# Side-chain substitutions in a nanobody against a putative pre-16S rRNA nuclease

The starting design is a nanobody (VHH) that lays its three CDRs and part of its framework against a largely helical surface of the target, a putative pre-16S rRNA nuclease from Bacillota.

Target sequence: MRILGLDVGSRTIGVACSDPLLLTAQGMETIRRQSQKKDFARLKEIIKEKDVHRVVVGKPRHMNGDYSENMEKIEQFVSELKKVLPEMEFVYWDERLTTVMATQVLMEGNVRREKRKQFVDKMAAVLILQNYLDAQGG

Starting nanobody: QVQLVESGGGLVQPGGSLRLSCVDSRSISHRYIMNWYRQAPGKERELVAALLTDGTTFYADSVKGRFTISRDNAKNTVYLQMRDLKPEDTAVYYCNLLDLRTAKFSPWGQGTQVTVSS

The predicted pose of the binder on its target:
């Protein structure tokens, strides 16, 4: 029984998966979005292969709590995914802390602004899922 | 608490190699982003490499292709393998961890001096 973490973007879906003991997150892949049918087919394959019972989806908010256009698109994505995975549990998870963590590493080392985004994007699904797992006790 | 000790620095000629080590008194493998930074006199601290829990890596452009970050979980050690060293690599190198639960860095160690000169 594993937990899947998703970072749903307009062009990509970052995917991370837990170990069976629900202790650590590991990055699996980045799905290059093509069509809803193809994107969902790949997610279903991963869910079956890894025996996934819960999906955690990053819920981006501005630090002041405002919603963004991306949040509406993420909610629509999850709504459509629920239709093809009706027995799956979905949990939204606030990604503000994980963004702070990634930014601290980069700013402490004076990483150029354009490079920061690339690093944050690489880390996003892993950090979202890891932060969720740690909040569940462990 | 996490306590980090860096070692492996020294004086080396251009083109040479060194392997830096960072040892933690406790397990560091699954809850930390592991980082190497460096600071030359009169310069700002620079992120050299980072290693995520899942093995994903980041490298500064100035060291990409020459440096490799890795870990040995059995020894609780993070390594920085440095090859083809250049005078601009001269700095004190620091190992540091970001705790994913607290979003806090470990205390900074003394670092290890790397000097590249002919």
């Amino acid at each position: 029984m594993r937990i899947l973490g998703l970072d749903v973007g307009s062009r990509t879906i970052g995917v991370a998966c837990s170990d069976p003991l629900l202790l650590t997150a590991q990055g699996m892949e980045t799905i290059r979005r093509q069509s809803q049918k193809k994107d969902f087919a790949r997610l279903k394959e991963i869910i079956k292969e890894k025996d996934v019972h819960r999906v955690v989806v990053g819920k981006p908010r501005h630090m002041n709590g405002d919603y963004s256009e991306n949040m509406e698109k993420i909610e629509q994505f999850v709504s459509e995914l629920k239709k093809v995975l009706p027995e799956m549990e979905f949990v939204y998870w606030d990604e503000r802390l994980t963004t702070v963590m990634a930014t601290q590493v980069l700013m402490e080392g004076n990483v150029r602004r354009e490079k920061r985004k690339q690093f944050v994007d690489k880390m996003a699904a892993v950090l979202i899922l890891q932060n969720y797992l740690d909040a569940q006790g462990g | 608490q996490v306590q980090l000790v860096e070692s492996g620095g020294g004086l080396v000629q251009p083109g040479g190699s060194l392997r830096l080590s960072c040892v933690d008194s406790r397990s560091i493998s699954h809850r930390y982003i592991m980082n190497w930074y460096r600071q030359a006199p009169g310069k700002e601290r620079e992120l050299v490499a980072a290693l995520l829990t899942d093995g994903t890596t980041f490298y500064a452009d100035s060291v990409k292709g020459r440096f490799t970050i890795s870990r040995d979980n059995a020894k609780n050690t993070v390594y920085l393998q440095m090859r083809d060293l250049k005078p601009e690599d001269t700095a004190v190198y620091y190992c540091n961890l970001l705790d994913l639960r607290t979003a806090k860095f470990s205390p900074w160690g003394q670092g290890t001096q790397v000097t590249v000169s002919s």

All structures and outcomes here are computational predictions of the interface, not measurements. Numbering is sequential along each chain rather than by an antibody scheme, and residues belong to the nanobody unless marked as the target's.

At the centre of the interface, CDR3 residues L98, L100 and F105 cover a patch around target M101 and V105, while I33 in CDR1 and L52 and F58 in CDR2 extend the nonpolar packing to target F119 and M123. Framework residues Y37, R45 and L47 hold the stretch from target E108 to V111, and D61 forms a salt bridge with target K115. In CDR1, H30 rests on target T24 and R31 pairs with target D134.

## Round 1: L98Y

The CDR3 substitution L98Y gives a better predicted binder and is carried forward. Tyrosine keeps the leucine's contacts with target M101 and V105 and also reaches target Q104, both packing against it and forming a hydrogen bond. A ring with a polar tip appears well suited to a spot where nonpolar side chains border an amide.

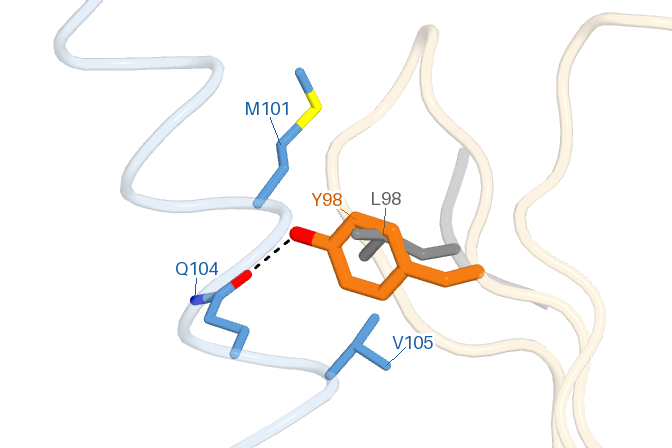
L98Y beside target M101, Q104 and V105, with the old side chain in gray, the new one in orange and the target's residues in blue. Only one of the repeated predictions is pictured each time, with dashes for its possible hydrogen bonds; the description keeps to bonds found in a majority of the models.

## Round 2: F105W

With F105W in CDR3, the nanobody is a far poorer predicted binder than the best design so far. Phenylalanine lies against target Q104, V105 and E108, whereas the tryptophan variant cannot be placed reliably on the target. The larger ring may not fit against this helix, and F105 stays.

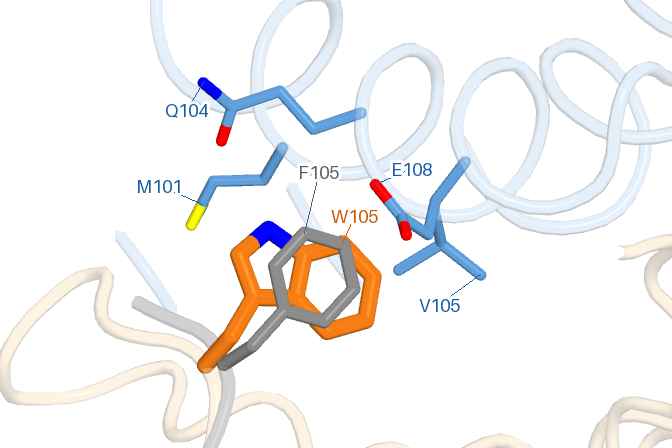
F105W laid onto the earlier design's pose, with target M101, Q104, V105 and E108.

## Round 3: H30S

H30S, in CDR1, makes a poorer predicted binder and is dropped. Histidine packs against target T24, which the short serine only grazes, so lost surface contact is a plausible cause. L52 also trades its contact with target V126 for one with target F119.

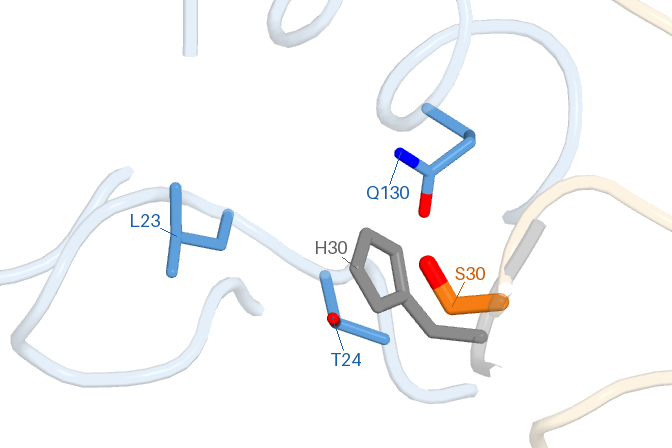
H30S with target L23, T24 and Q130.

## Round 4: L52D

The CDR2 variant L52D is a much poorer predicted binder, so leucine is retained. L52 sits on target M123 and V126, and with aspartate no dependable binding arrangement emerges. A carboxylate here would probably have to shed water without finding a polar partner.

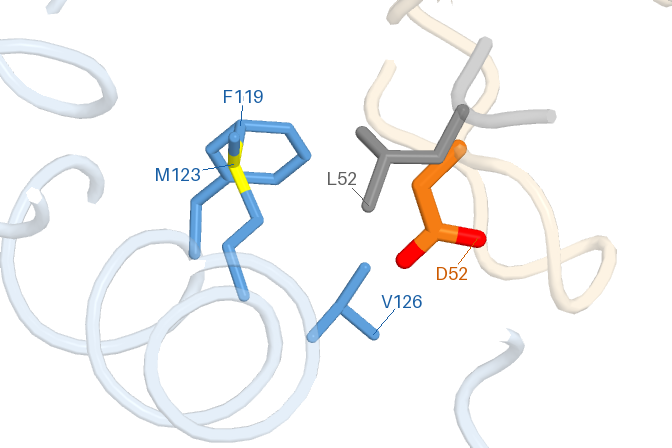
L52D with target F119, M123 and V126.

## Round 5: F105T

Placing threonine in CDR3 through F105T yields a far poorer predicted binder, which is set aside. The complex becomes too uncertain for contacts to be assigned. A small, branched side chain presumably cannot span target Q104, V105 and E108 as the phenyl ring does.

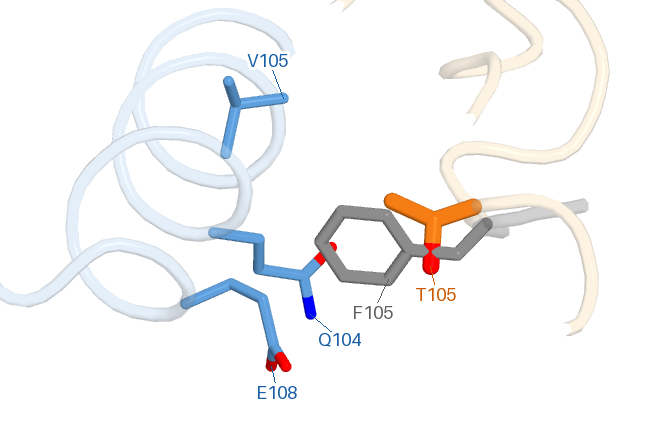
F105T laid onto the earlier design's pose, with target Q104, V105 and E108.

## Round 6: L52K

L52K in CDR2 produces a far poorer predicted binder and is not kept. In place of leucine's packing on target M123 and V126, there is no trustworthy pose. Since both signs of charge fare badly, the likely requirement is a nonpolar side chain.

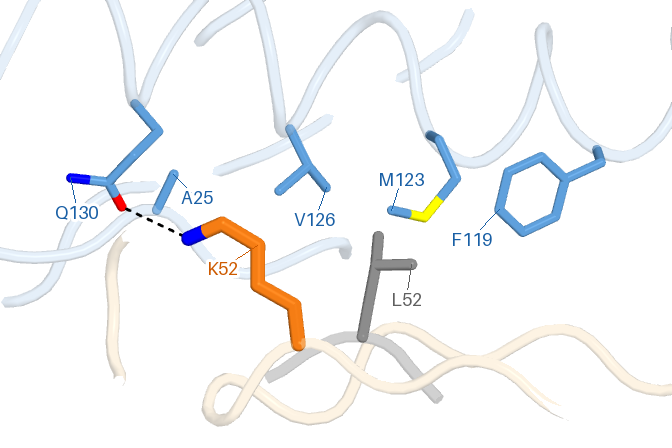
L52K with target A25, F119, M123, V126 and Q130.

## Round 7: G55T and F58M

Together, the CDR2 substitutions G55T and F58M make a better predicted binder, and both join Y98 in the best design so far. Where glycine had no stable contact, T55 hydrogen-bonds to the backbone of target G27, while D54 gives up that bond and its hold on target Q26. M58 keeps the phenylalanine's contact with target F119 but exchanges target V111 for M123, perhaps because a flexible chain follows this nonpolar surface more easily. Either substitution, or both, could account for the gain.

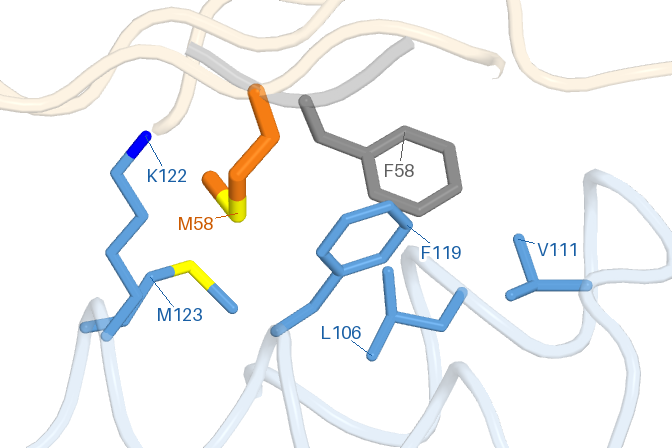
F58M with target L106, V111, F119, K122 and M123.

## Round 8: N35D and F105I

Combining N35D in CDR1 with F105I in CDR3 gives a much poorer predicted binder, and neither is adopted. The variant has no reliable placement. N35 only brushes target V105, so aspartate would bring a charge near a nonpolar side chain, while isoleucine removes the ring that covers target Q104, V105 and E108. The two effects cannot be separated.

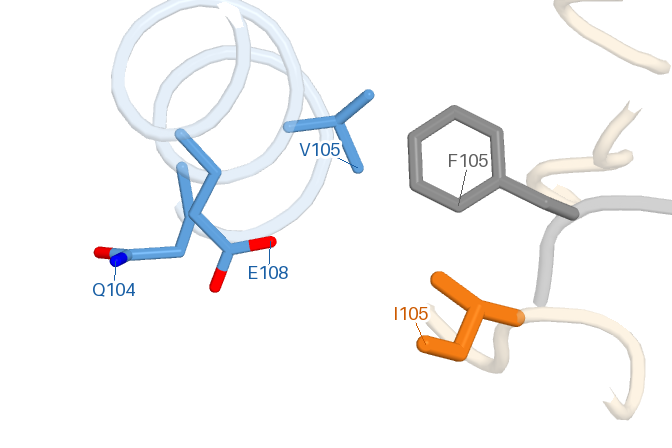
F105I with target Q104, V105 and E108.

## Round 9: Y98W and F105Y

The CDR3 pair Y98W and F105Y results in a far poorer predicted binder and is discarded. W98 still meets target M101 and V105 but loses the packing and hydrogen bond with target Q104. Y105 holds none of the phenylalanine's contacts steadily. Elsewhere, CDR2 contacts rearrange and the salt bridge from R45 to target E108 disappears. Aromatic character alone seems insufficient, although neither substitution is tested by itself.

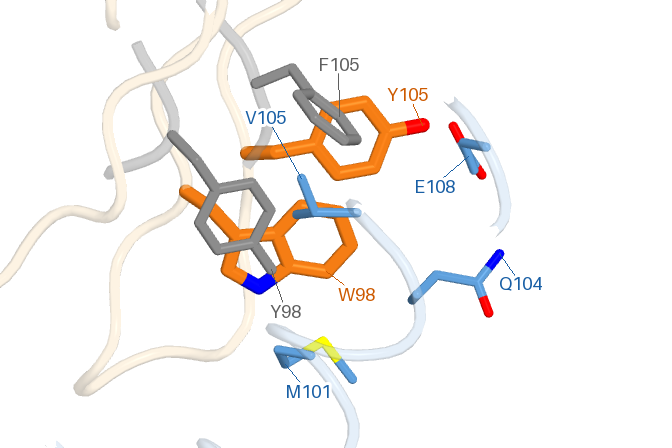
Y98W and F105Y with target M101, Q104, V105 and E108.

## Round 10: T53S

T53S in CDR2 leaves an about equally good predicted binder, and the best design so far is unchanged. Serine preserves the threonine's packing on target Q26 and adds a hydrogen bond to it, as does the backbone of D54. Such bonds may do little more than replace bonds to water.

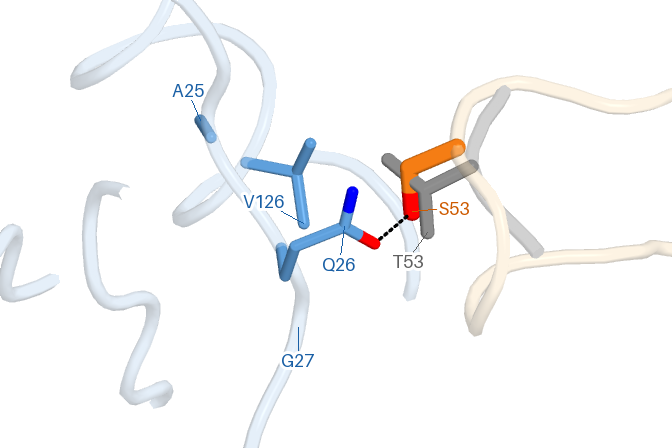
T53S with target A25, Q26, G27 and V126.

## Round 11: I33T

A far poorer predicted binder follows from I33T in CDR1, so I33 remains. At this stage isoleucine only skims target V105 and M123. Threonine packs against target M101 and V105, but in a shifted pose: H30 leaves target T24, and L47 loses its packing and backbone hydrogen bond with target G109. Despite its light contact, I33 may help to seat the whole nanobody.

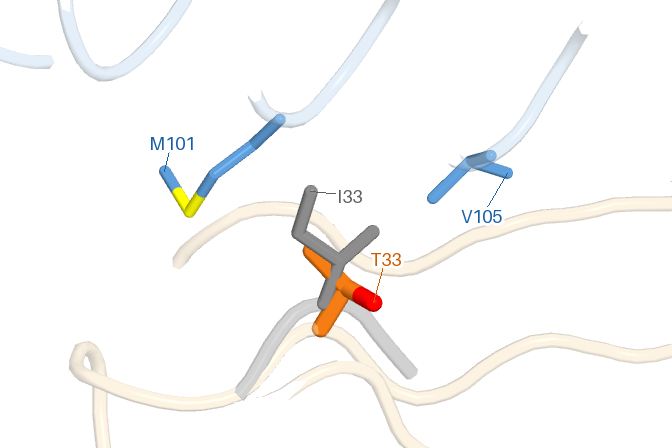
I33T with target M101 and V105, the old binder laid onto the new pose.

## Round 12: Y59F

The CDR2 variant Y59F is neither a better nor a poorer predicted binder to any clear degree, and it is not carried forward. Both rings make only glancing contact with target F119, which suggests that the hydroxyl contributes little to the interface.

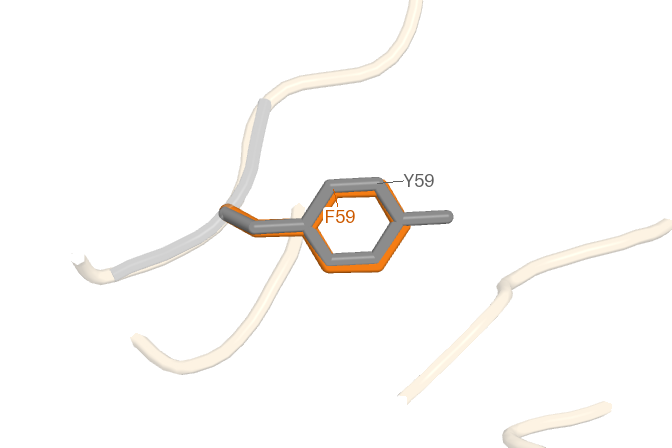
Y59F, with no target residue close enough to be drawn.

## Round 13: L52F and Y98F

With L52F in CDR2 and Y98F in CDR3, the design is a poorer predicted binder, and both are dropped. F52 touches target M123, V126 and L127, just as leucine now does. F98 retains the tyrosine's packing but has no hydroxyl to bond with target Q104. The T55 bond to target G27 and the L100 contact with target L127 also go. The missing hydroxyl is a plausible cause, but so is the added bulk at position 52.

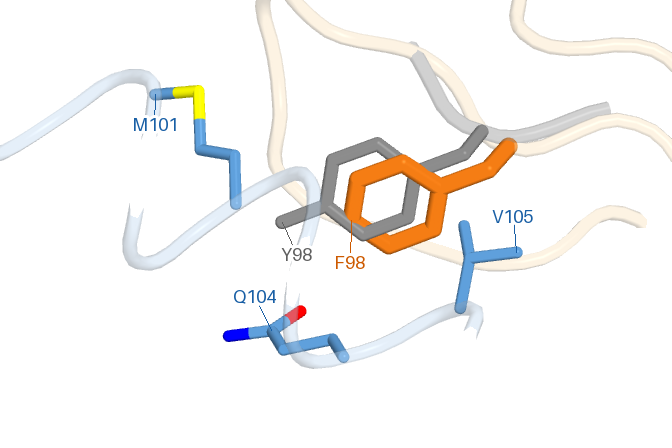
Y98F with target M101, Q104 and V105.

## Round 14: Y98N

Y98N in CDR3 gives a poorer predicted binder, leaving tyrosine in place. Asparagine reaches only target M101, losing target V105 and Q104, hydrogen bond included. Among other shifts, L100 leaves target L127 and T53 gains contact with target A25. A polar group apparently cannot stand in for tyrosine without its length and ring surface.

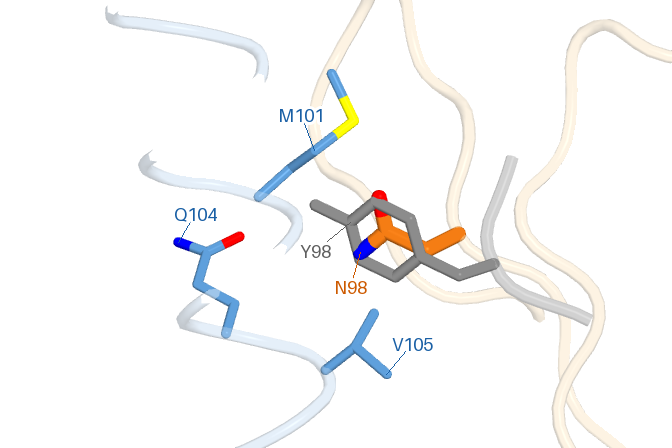
Y98N with target M101, Q104 and V105.

## Round 15: T57L and Y59G

T57L and Y59G, both in CDR2, produce a comparable predicted binder and are not adopted. Position 57 swaps a backbone hydrogen bond to target K122 for packing on target F119 and M123. However, M58 loses those same packing partners, and T56 picks up a backbone bond to target K122. G59, like the tyrosine, hardly meets target F119. The contacts seem mostly to be redistributed among neighbours.

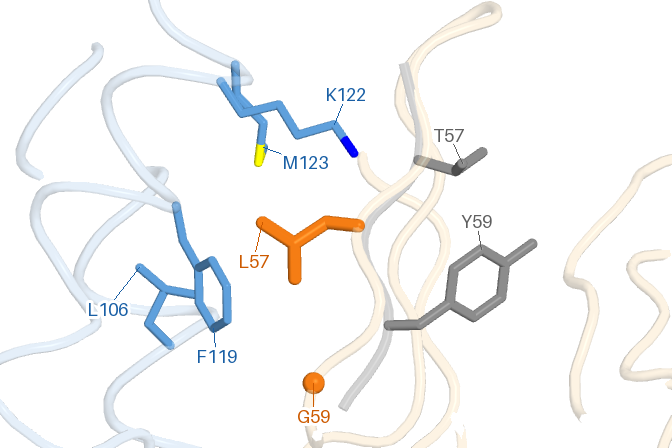
T57L and Y59G with target L106, F119, K122 and M123.

## Round 16: R31H and T53G

Introducing R31H in CDR1 with T53G in CDR2 makes a better predicted binder, which becomes the best design so far. R31 no longer has a stable contact by this stage, whereas H31 hydrogen-bonds to target D134. Glycine gives up the threonine's packing on target Q26, but D54 now packs there and forms backbone and side-chain hydrogen bonds to it, while T55 loses its bond to target G27. Glycine may let the loop settle differently, though its share of the gain cannot be told from the histidine's.

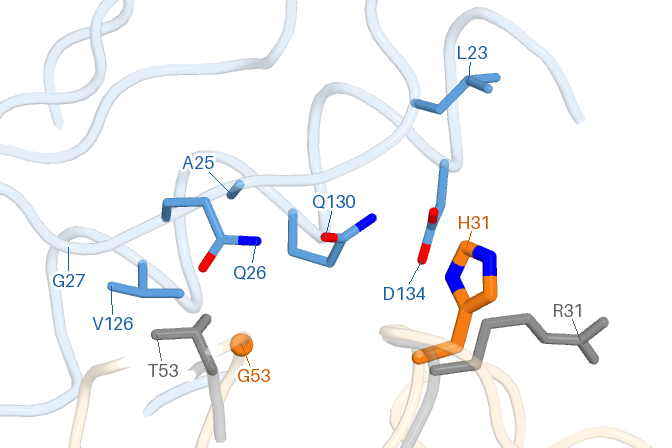
T53G and R31H with target L23, A25, Q26, G27, V126, Q130 and D134.

## Round 17: L100F

The CDR3 substitution L100F yields a poorer predicted binder and is not retained. Phenylalanine meets target M101, L127 and Q130, as leucine does, and only the contact of A103 with target M101 is lost. The ring may crowd the loop, but the contacts do not fully explain the result.

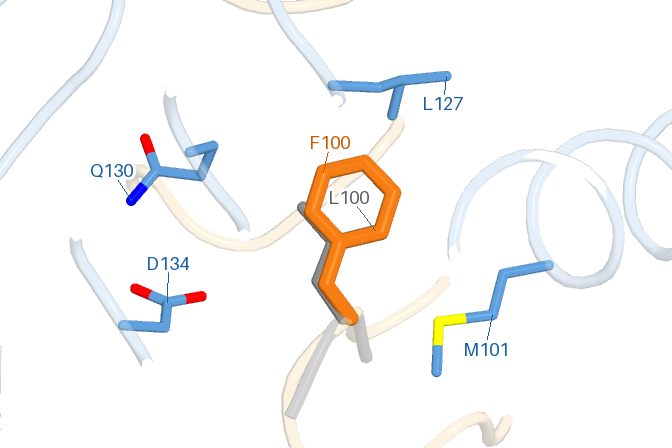
L100F with target M101, L127, Q130 and D134.

## Round 18: Y98P

Y98P in CDR3 makes the nanobody a far poorer predicted binder, and Y98 stays. Proline touches target M101 but loses the tyrosine's interactions with target Q104 and V105, and I33 also parts from target V105. Asparagine has the same limited reach at a smaller cost, so proline's constrained backbone and missing amide hydrogen may add a further penalty.

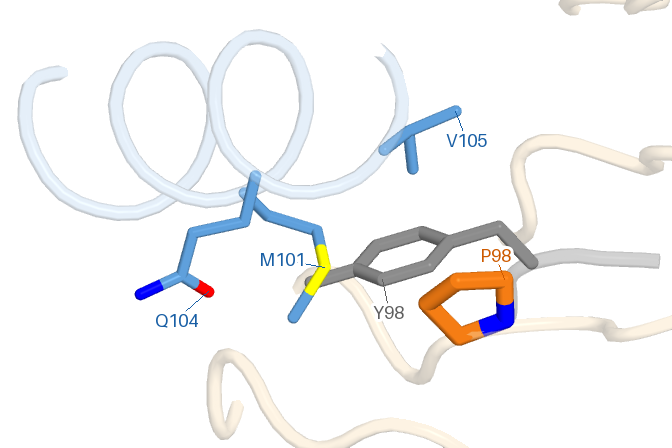
Y98P with target M101, Q104 and V105.

## The final design

The best design overall comes from round 16 and carries R31H, T53G, G55T, F58M and L98Y. It is a far better predicted binder than the starting nanobody, and its interface is modelled with confidence.

Final sequence: QVQLVESGGGLVQPGGSLRLSCVDSRSISHHYIMNWYRQAPGKERELVAALLGDTTTMYADSVKGRFTISRDNAKNTVYLQMRDLKPEDTAVYYCNLYDLRTAKFSPWGQGTQVTVSS

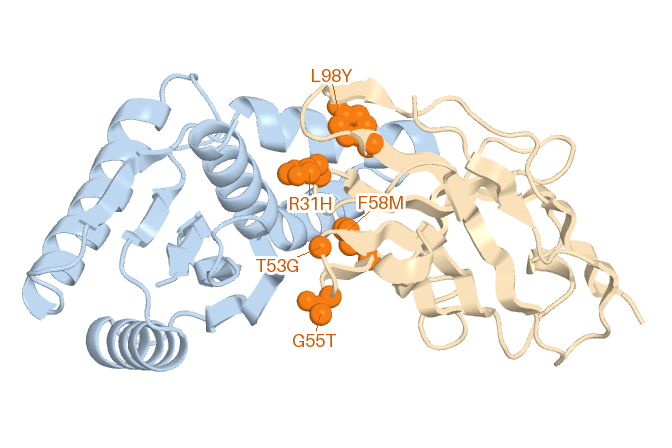
The whole final complex, with the target in pale blue, the binder in pale orange and the side chains that differ from the start as orange spheres.

## What this target wants from a binder

The predictions favor closely fitted CDR3 side chains along the target helix bearing M101, Q104, V105 and E108. Position 98 does best with tyrosine, which combines nonpolar packing with a hydrogen bond to target Q104. Position 105 favors phenylalanine: tryptophan and threonine are each very costly, as are the pairs containing isoleucine or tyrosine. At position 100, leucine is preferred to a larger ring.

Across target F119, M123, V126 and L127, the predictions favor nonpolar side chains, supplied by L52, M58 and I33. Around this core, they favor H31 with G53 and T55 with M58, each supported only as a pair, leaving H31 and D54 to hydrogen-bond with target D134 and Q26. Position 59 appears tolerant. Framework residues Y37, R45, L47 and D61 contact the target in both the starting and final designs, but no round substitutes them.

The changes to avoid, on these predictions, are a charge at position 52, threonine at position 33, asparagine or proline at position 98, and the replacement of F105, even by another aromatic residue.